Target, a two-component system response regulator from unclassified Candidatus Altiarchaeales, possibly a single domain of it: MVKILVIDDSLFERKAVLDILQNNGYRDVIEASEGNEGILKCGVENPDIVLLDLRMPGTDGLYVLDRIMEINPETKIIITSIIRDKKTIDDCIKRGACKYISKPISEKKLISAINDLLEGNI

Starting design, a 77-residue minibinder: GPSAASRARIRRLERLIRRMHRRLSKLVEKAFKLIIRIRRNGPSPKDERELRKLERRIYKRARALRRAQERLRRLQQ

Modelled complex:
Amino acid sequence: MVKILVIDDSLFERKAVLDILQNNGYRDVIEASEGNEGILKCGVENPDIVLLDLRMPGTDGLYVLDRIMEINPETKIIITSIIRDKKTIDDCIKRGACKYISKPISEKKLISAINDLLEGNI
Amino acid sequence: GPSAASRARIRRLERLIRRMHRRLSKLVEKAFKLIIRIRRNGPSPKDERELRKLERRIYKRARALRRAQERLRRLQQ
Repeated sequence: MVKILVIDDSLFERKAVLDILQNNGYRDVIEASEGNEGILKCGVENPDIVLLDLRMPGTDGLYVLDRIMEINPETKIIITSIIRDKKTIDDCIKRGACKYISKPISEKKLISAINDLLEGNI
Repeated sequence: GPSAASRARIRRLERLIRRMHRRLSKLVEKAFKLIIRIRRNGPSPKDERELRKLERRIYKRARALRRAQERLRRLQQ
């Protein structure tokens, strides 16, 4: 049904997010452990929603965001990050991200963001 | 605290990981351009075969990179 891609280099973070998604009925979830793998999976799997970690070793998260938007501008992107500064948040939104969630990712915030995107309330 | 030899091993692994990232990035750049071409021009059997070949290479490299990153985490504990 809804296909979600989680791009995050942290196994712990990915498992926490997968648990949240499963508990809320999202069963079509795919993972990438770094940005380049994430870009490929966007191109071949066409996810509806992408959770993108902004800070991953070796890959610029903003570069990944740009590539995903170039592949399919209809992709709904939720940025996840420890970064809280307004300039960075505004830049992500300007580049096409729909939502920005600061880490640690709470179930309430994540599910609320997904519901907003599925209802078209961006 | 960690010895000079241990820190040197960590730095060597960090350098290897950076090289693996660069190599993986170059393969994905190729795949990205091909994906964009397929989306603009429609699929062709040749392009799709090439994309599958790139995909297999990328996943192999991504697995190797994950193993290297795991080893680095263990050395830093």

The site centers on the target's helical residues N36, E37, I39, L40, K41, G43 and V44, alongside Y63, R67, E70 and I71. It also takes in helical R14 and the loop residues S33, E34, N46, P57, G58 and N72. All structures and binding effects here are computed, not measured, and may be mistaken.

Each mutant carries one swap in the binder and is compared with the reference, the best design up to that point.

## Mutant 1: position 28

Problem: What follows from swapping V to L at position 28, in the binder's first helix?

Solution: Predicted binding is weaker, and the starting design remains the reference. V28 rests against the target's N36 and I39, whereas the mutant cannot be placed reliably on the target. The longer side chain may need more room than this spot offers.

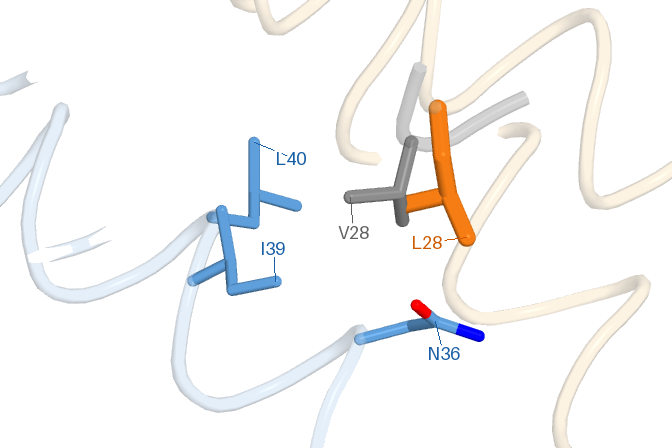
V to L at position 28, with the old side chain in gray, the new one in orange and target residues N36, I39 and L40 in blue. The close-ups each come from a single predicted structure, whose polar contacts are dashed; the text follows the consensus of the predictions, so the two can differ.

## Mutant 2: position 39

Problem: How does R to T at position 39, further along that helix, affect the complex?

Solution: The swap is predicted to destabilize it and is dropped. R39 hydrogen-bonds to the target's N46 and G43 backbone and lies against I71. With T, no dependable bound structure emerges, so lost contacts cannot be singled out as the cause. T branches near the backbone and may simply suit the helix poorly.

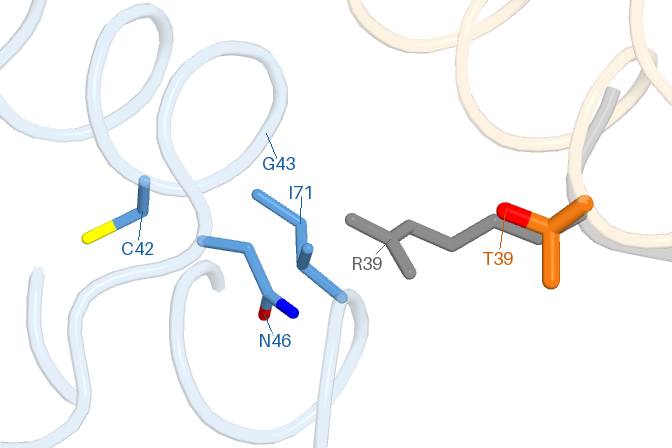
R to T at position 39, near target residues C42, G43, N46 and I71.

## Mutant 3: position 51

Problem: What does L to Y at position 51 do in the binder's second helix?

Solution: It gives a poorer predicted binder, so L stays. L51 makes a nonpolar contact with the target's V44, while the mutant's binding arrangement is uncertain. A rigid ring with a polar tip may fit less easily against that small hydrophobic side chain.

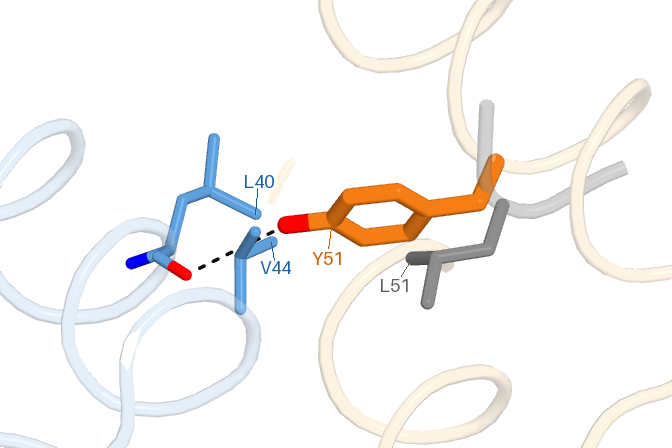
L to Y at position 51, beside target residues L40 and V44.

## Mutant 4: position 62

Problem: How does the design fare with A to V at position 62, in the second helix?

Solution: Predicted binding is much stronger, and this mutant becomes the reference. A62 only grazes the target's E34 and E37, but V62 settles against E37. The added methyl groups probably fill a gap beside the carbon stem of that side chain. The gain comes even though the binder's R66 loses its hydrogen bond and packing with the target's S33.

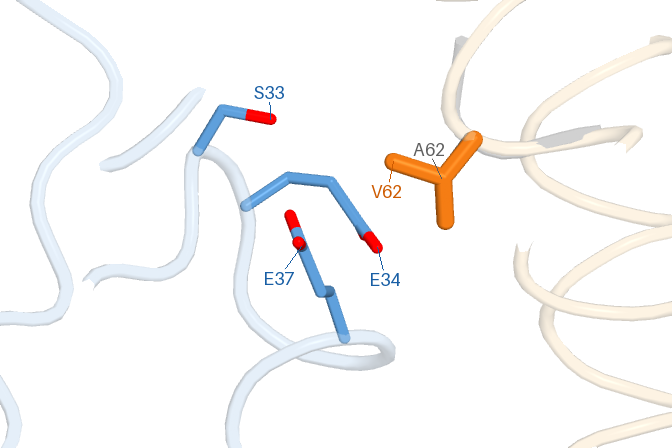
A to V at position 62, with target residues S33, E34 and E37.

## Mutant 5: position 55

Problem: What comes of E to D at position 55, which shortens a second-helix side chain but keeps its charge?

Solution: This swap is predicted to destabilize the complex severely and is discarded. In the reference, E55 leans on the target's V44; with D, the binder finds no convincing placement. The shorter chain may hold its charge too close to a nonpolar surface, and D is also less favorable in helices.

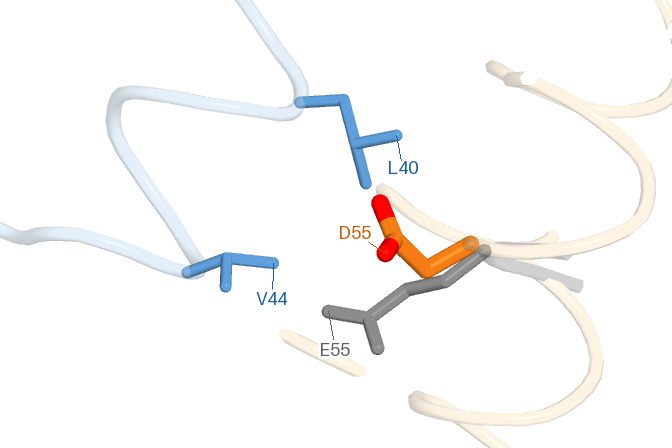
E to D at position 55, facing target residues L40 and V44.

## Mutant 6: position 32

Problem: What is the effect of F to L at position 32, in the first helix?

Solution: The mutant is a far poorer predicted binder, and F is retained. The F32 ring spans the target's R67, E70 and I71, of which L32 reaches only I71. The binder's I36 and R39 also lose their packing against I71, and its L24 leaves the target's E34. A new salt bridge from binder R66 to target E37 does not compensate. The broad ring appears to help seat the surrounding helix.

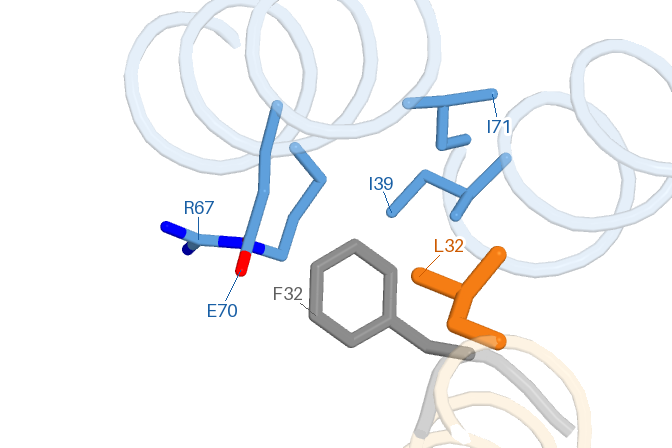
F to L at position 32, among target residues I39, R67, E70 and I71.

## Mutant 7: position 65

Problem: What happens with L to Q at position 65, a polar swap in the second helix?

Solution: Predicted binding is essentially unchanged, and the reference stands. L65 lies against the target's E34, which Q65 merely brushes. The binder's H21 and L24 lose contact with the target's G58 and E34, respectively, while its S25 and R66 gain hydrogen bonds to the target's N36 and S33. These losses and gains may roughly cancel.

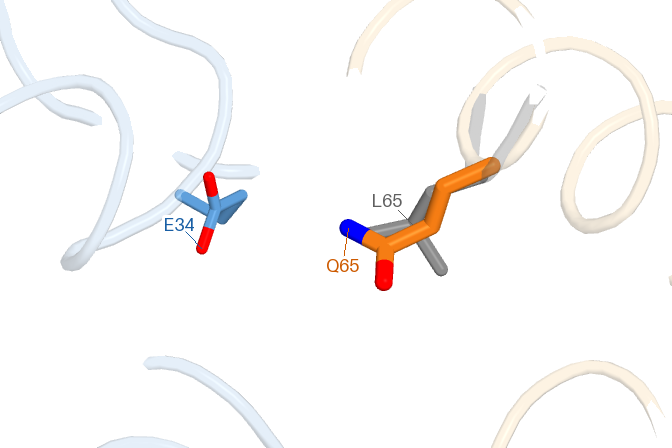
L to Q at position 65, next to target residue E34.

## Mutant 8: position 31

Problem: How does the first helix respond to A to D at position 31?

Solution: Predicted binding becomes much weaker, so the swap is set aside. A31 sits just within reach of the target's L40, and the mutant yields no trustworthy complex. A carboxylate here would probably have to shed water beside a hydrophobic residue that cannot balance its charge.

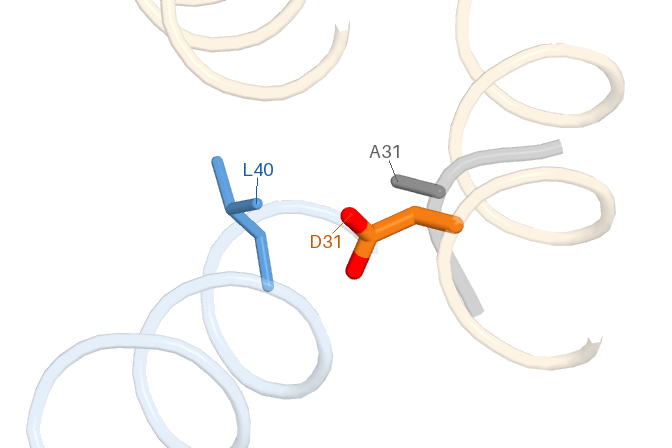
A to D at position 31, near target residue L40.

## Mutant 9: position 55

Problem: Where does E to A at position 55, in the second helix, lead?

Solution: It is predicted to stabilize the complex, and A55 joins V62 in the new reference. E55 touches the target's V44, whereas A55 nestles against L40. Elsewhere, the binder's L24 loses contact with the target's E34. Together with the D mutant, this suggests that shortness is no obstacle when the side chain is nonpolar and favors a helix.

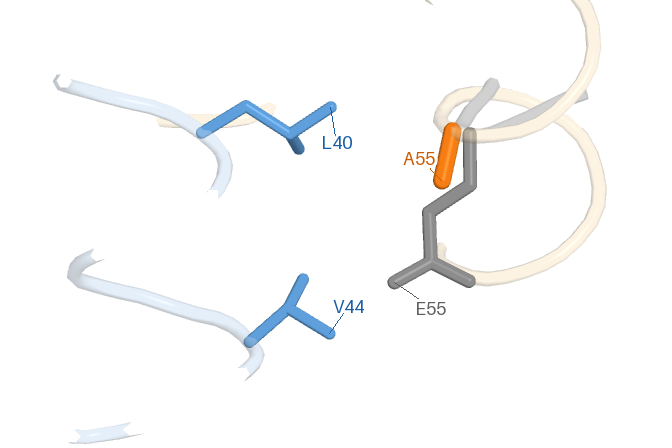
E to A at position 55, with target residues L40 and V44.

## Mutant 10: position 58

Problem: What results from I to Y at position 58, also in the second helix?

Solution: A much poorer predicted binder results, and I stays. I58 packs against the target's L40. Y58 keeps that contact, adds N36 and E37, and hydrogen-bonds to E34 and the E37 backbone. On the first helix, however, H21, L24 and V28 lose their respective contacts with the target's G58, N36 and I39, although I36 gains one with E70. The ring may make its own contacts at the cost of displacing that helix.

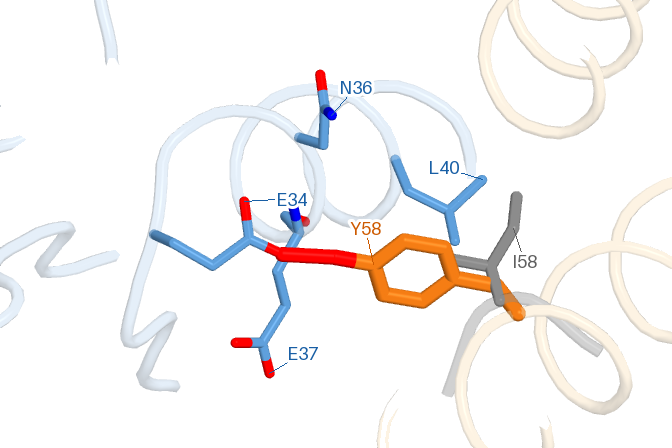
I to Y at position 58, among target residues E34, N36, E37 and L40.

## Mutant 11: position 28

Problem: What does V to G at position 28 do, leaving no side chain at this point in the first helix?

Solution: Predicted binding is stronger, and the reference now carries G28, A55 and V62. V28 presses on the target's N36 and I39, while G28 scarcely meets N36. The binder's I35 gains contact with the target's L40, and its L24 shifts from N36 to E34. Binder R66 also comes near target R14, a potentially repulsive pairing. As with the L mutant, space seems limited here, and removing bulk may let the helix settle better.

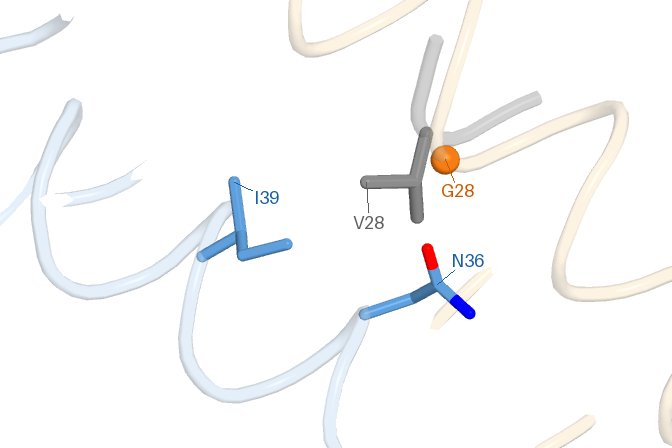
V to G at position 28, opposite target residues N36 and I39.

## Mutant 12: position 24

Problem: How does L to F at position 24, in the first helix, change the design?

Solution: The swap is predicted to destabilize the complex and is not kept. L24 touches the target's E34, and F24 touches both E34 and N36. The contacts alone do not explain the decline, though a large nonpolar ring may be a poor match for these polar neighbors.

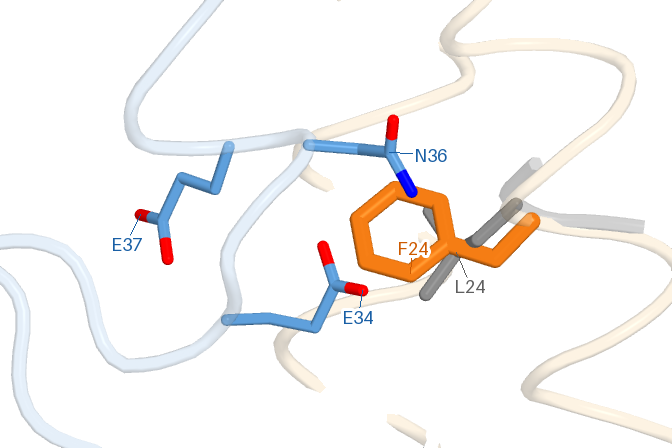
L to F at position 24, beside target residues E34, N36 and E37.

## Mutant 13: position 39

Problem: What is the outcome of R to S at position 39, in the first helix?

Solution: Predicted binding stays about level, and the reference keeps R. Here R39 hydrogen-bonds to the target's N46 and I71 backbone and rests on I71, while S39 makes no lasting contact. Those interactions therefore seem dispensable in this design. The earlier setback with T may reflect its branched shape or the different reference it was made from.

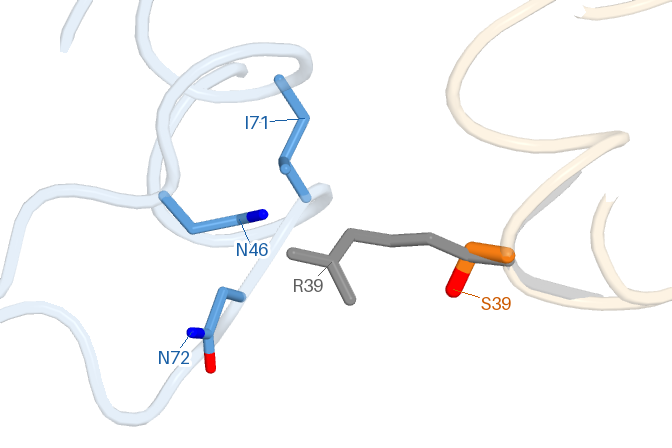
R to S at position 39, near target residues N46, I71 and N72.

## Mutant 14: position 31

Problem: What follows from A to L at position 31, a nonpolar swap in the first helix?

Solution: This mutant is a poorer predicted binder, so A remains. Where A31 only skims the target's L40, L31 packs against both I39 and L40, but the binder's I35 loses its own contact with L40. With D also unfavorable, this position seems to have little room for anything larger than A.

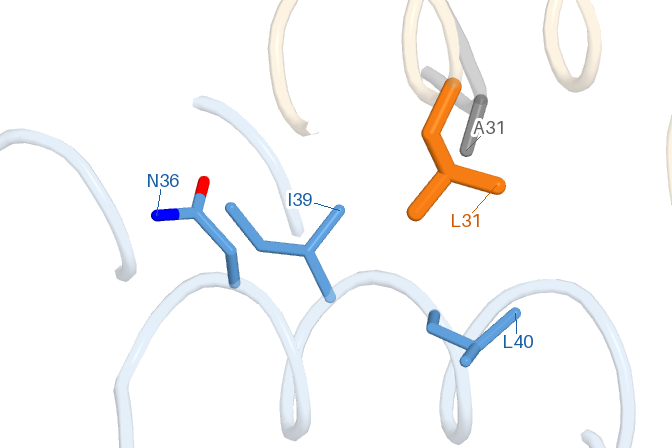
A to L at position 31, with target residues N36, I39 and L40.

## Mutant 15: position 39

Problem: What does R to K at position 39 do, keeping a long, positive side chain on the first helix?

Solution: It makes little difference to predicted binding and is not carried forward. Like R39, K39 lies against the target's I71 and hydrogen-bonds to its backbone, but it lacks the bond to N46. As the S mutant suggests, that bond probably contributes little.

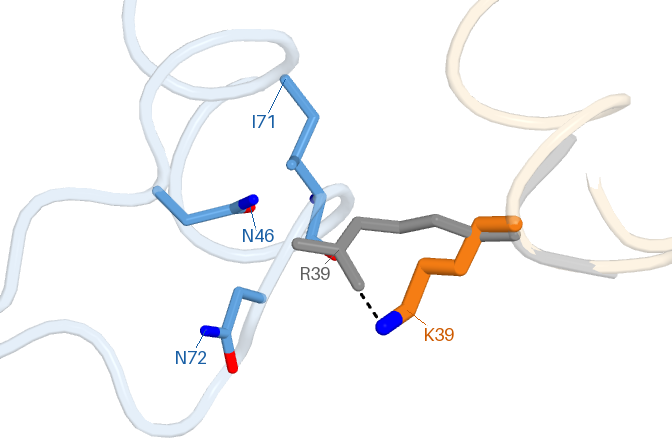
R to K at position 39, alongside target residues N46, I71 and N72.

## Mutant 16: position 32

Problem: How does the complex respond to F to D at position 32, in the first helix?

Solution: Predicted binding is far weaker, and the reference is unchanged. F32 now covers the target's I39, R67, E70 and I71, whereas the mutant has no reliable bound arrangement. D removes the ring and would put negative charge near E70 and the hydrophobic I39 and I71. Since L also fares badly, the ring's size and shape probably matter.

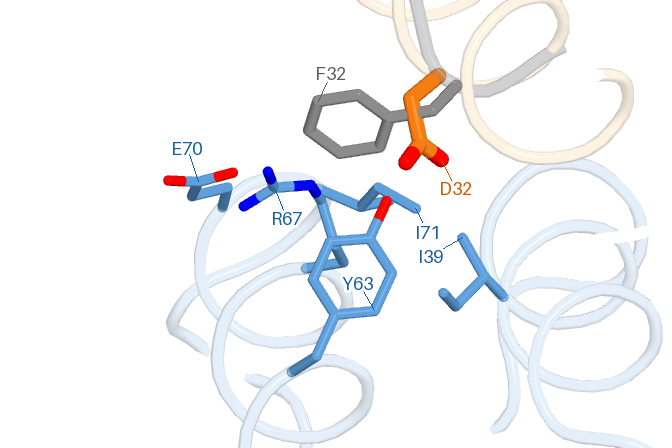
F to D at position 32, with the mutant overlaid on the reference's pose and target residues I39, Y63, R67, E70 and I71 drawn.

## The resulting design

The best design is mutant 11, combining A to V at position 62, E to A at position 55 and V to G at position 28. It is a much better predicted binder than the starting design, with a confidently modelled interface.

Final sequence: GPSAASRARIRRLERLIRRMHRRLSKLGEKAFKLIIRIRRNGPSPKDERELRKLARRIYKRVRALRRAQERLRRLQQ

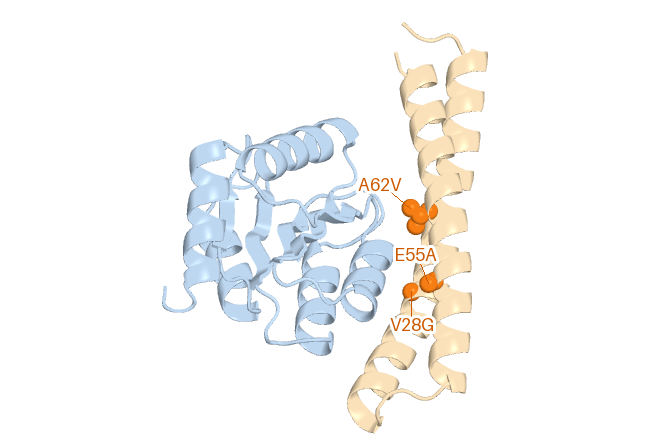
The whole final complex, with the target in pale blue, the binder in pale orange and the side chains that differ from the start as orange spheres.

## What this target wants

The predictions favor close, mostly nonpolar packing around the target's L40 and I71. The binder's F32 appears central, spreading its ring across I39, R67, E70 and I71. Binder residues I35, A55, I58 and Y59 surround the target's L40, and V62 rests against E37. Positions 35 and 59 are not varied, so their roles rest on modelled contacts alone.

Small side chains are favored at binder positions 28, 31 and 55, with G, A and A the best tried. Position 65 tolerates Q, and position 39 accepts S or K, although T is unfavorable in the starting design.

The predictions argue against D at positions 31, 32 and 55, against L at 28, 31 and 32, and against the aromatic swaps tried at 24, 51 and 58. Extra contacts from a bulkier side chain do not ensure stronger predicted binding; what seems to count is how well both helices fit the target together.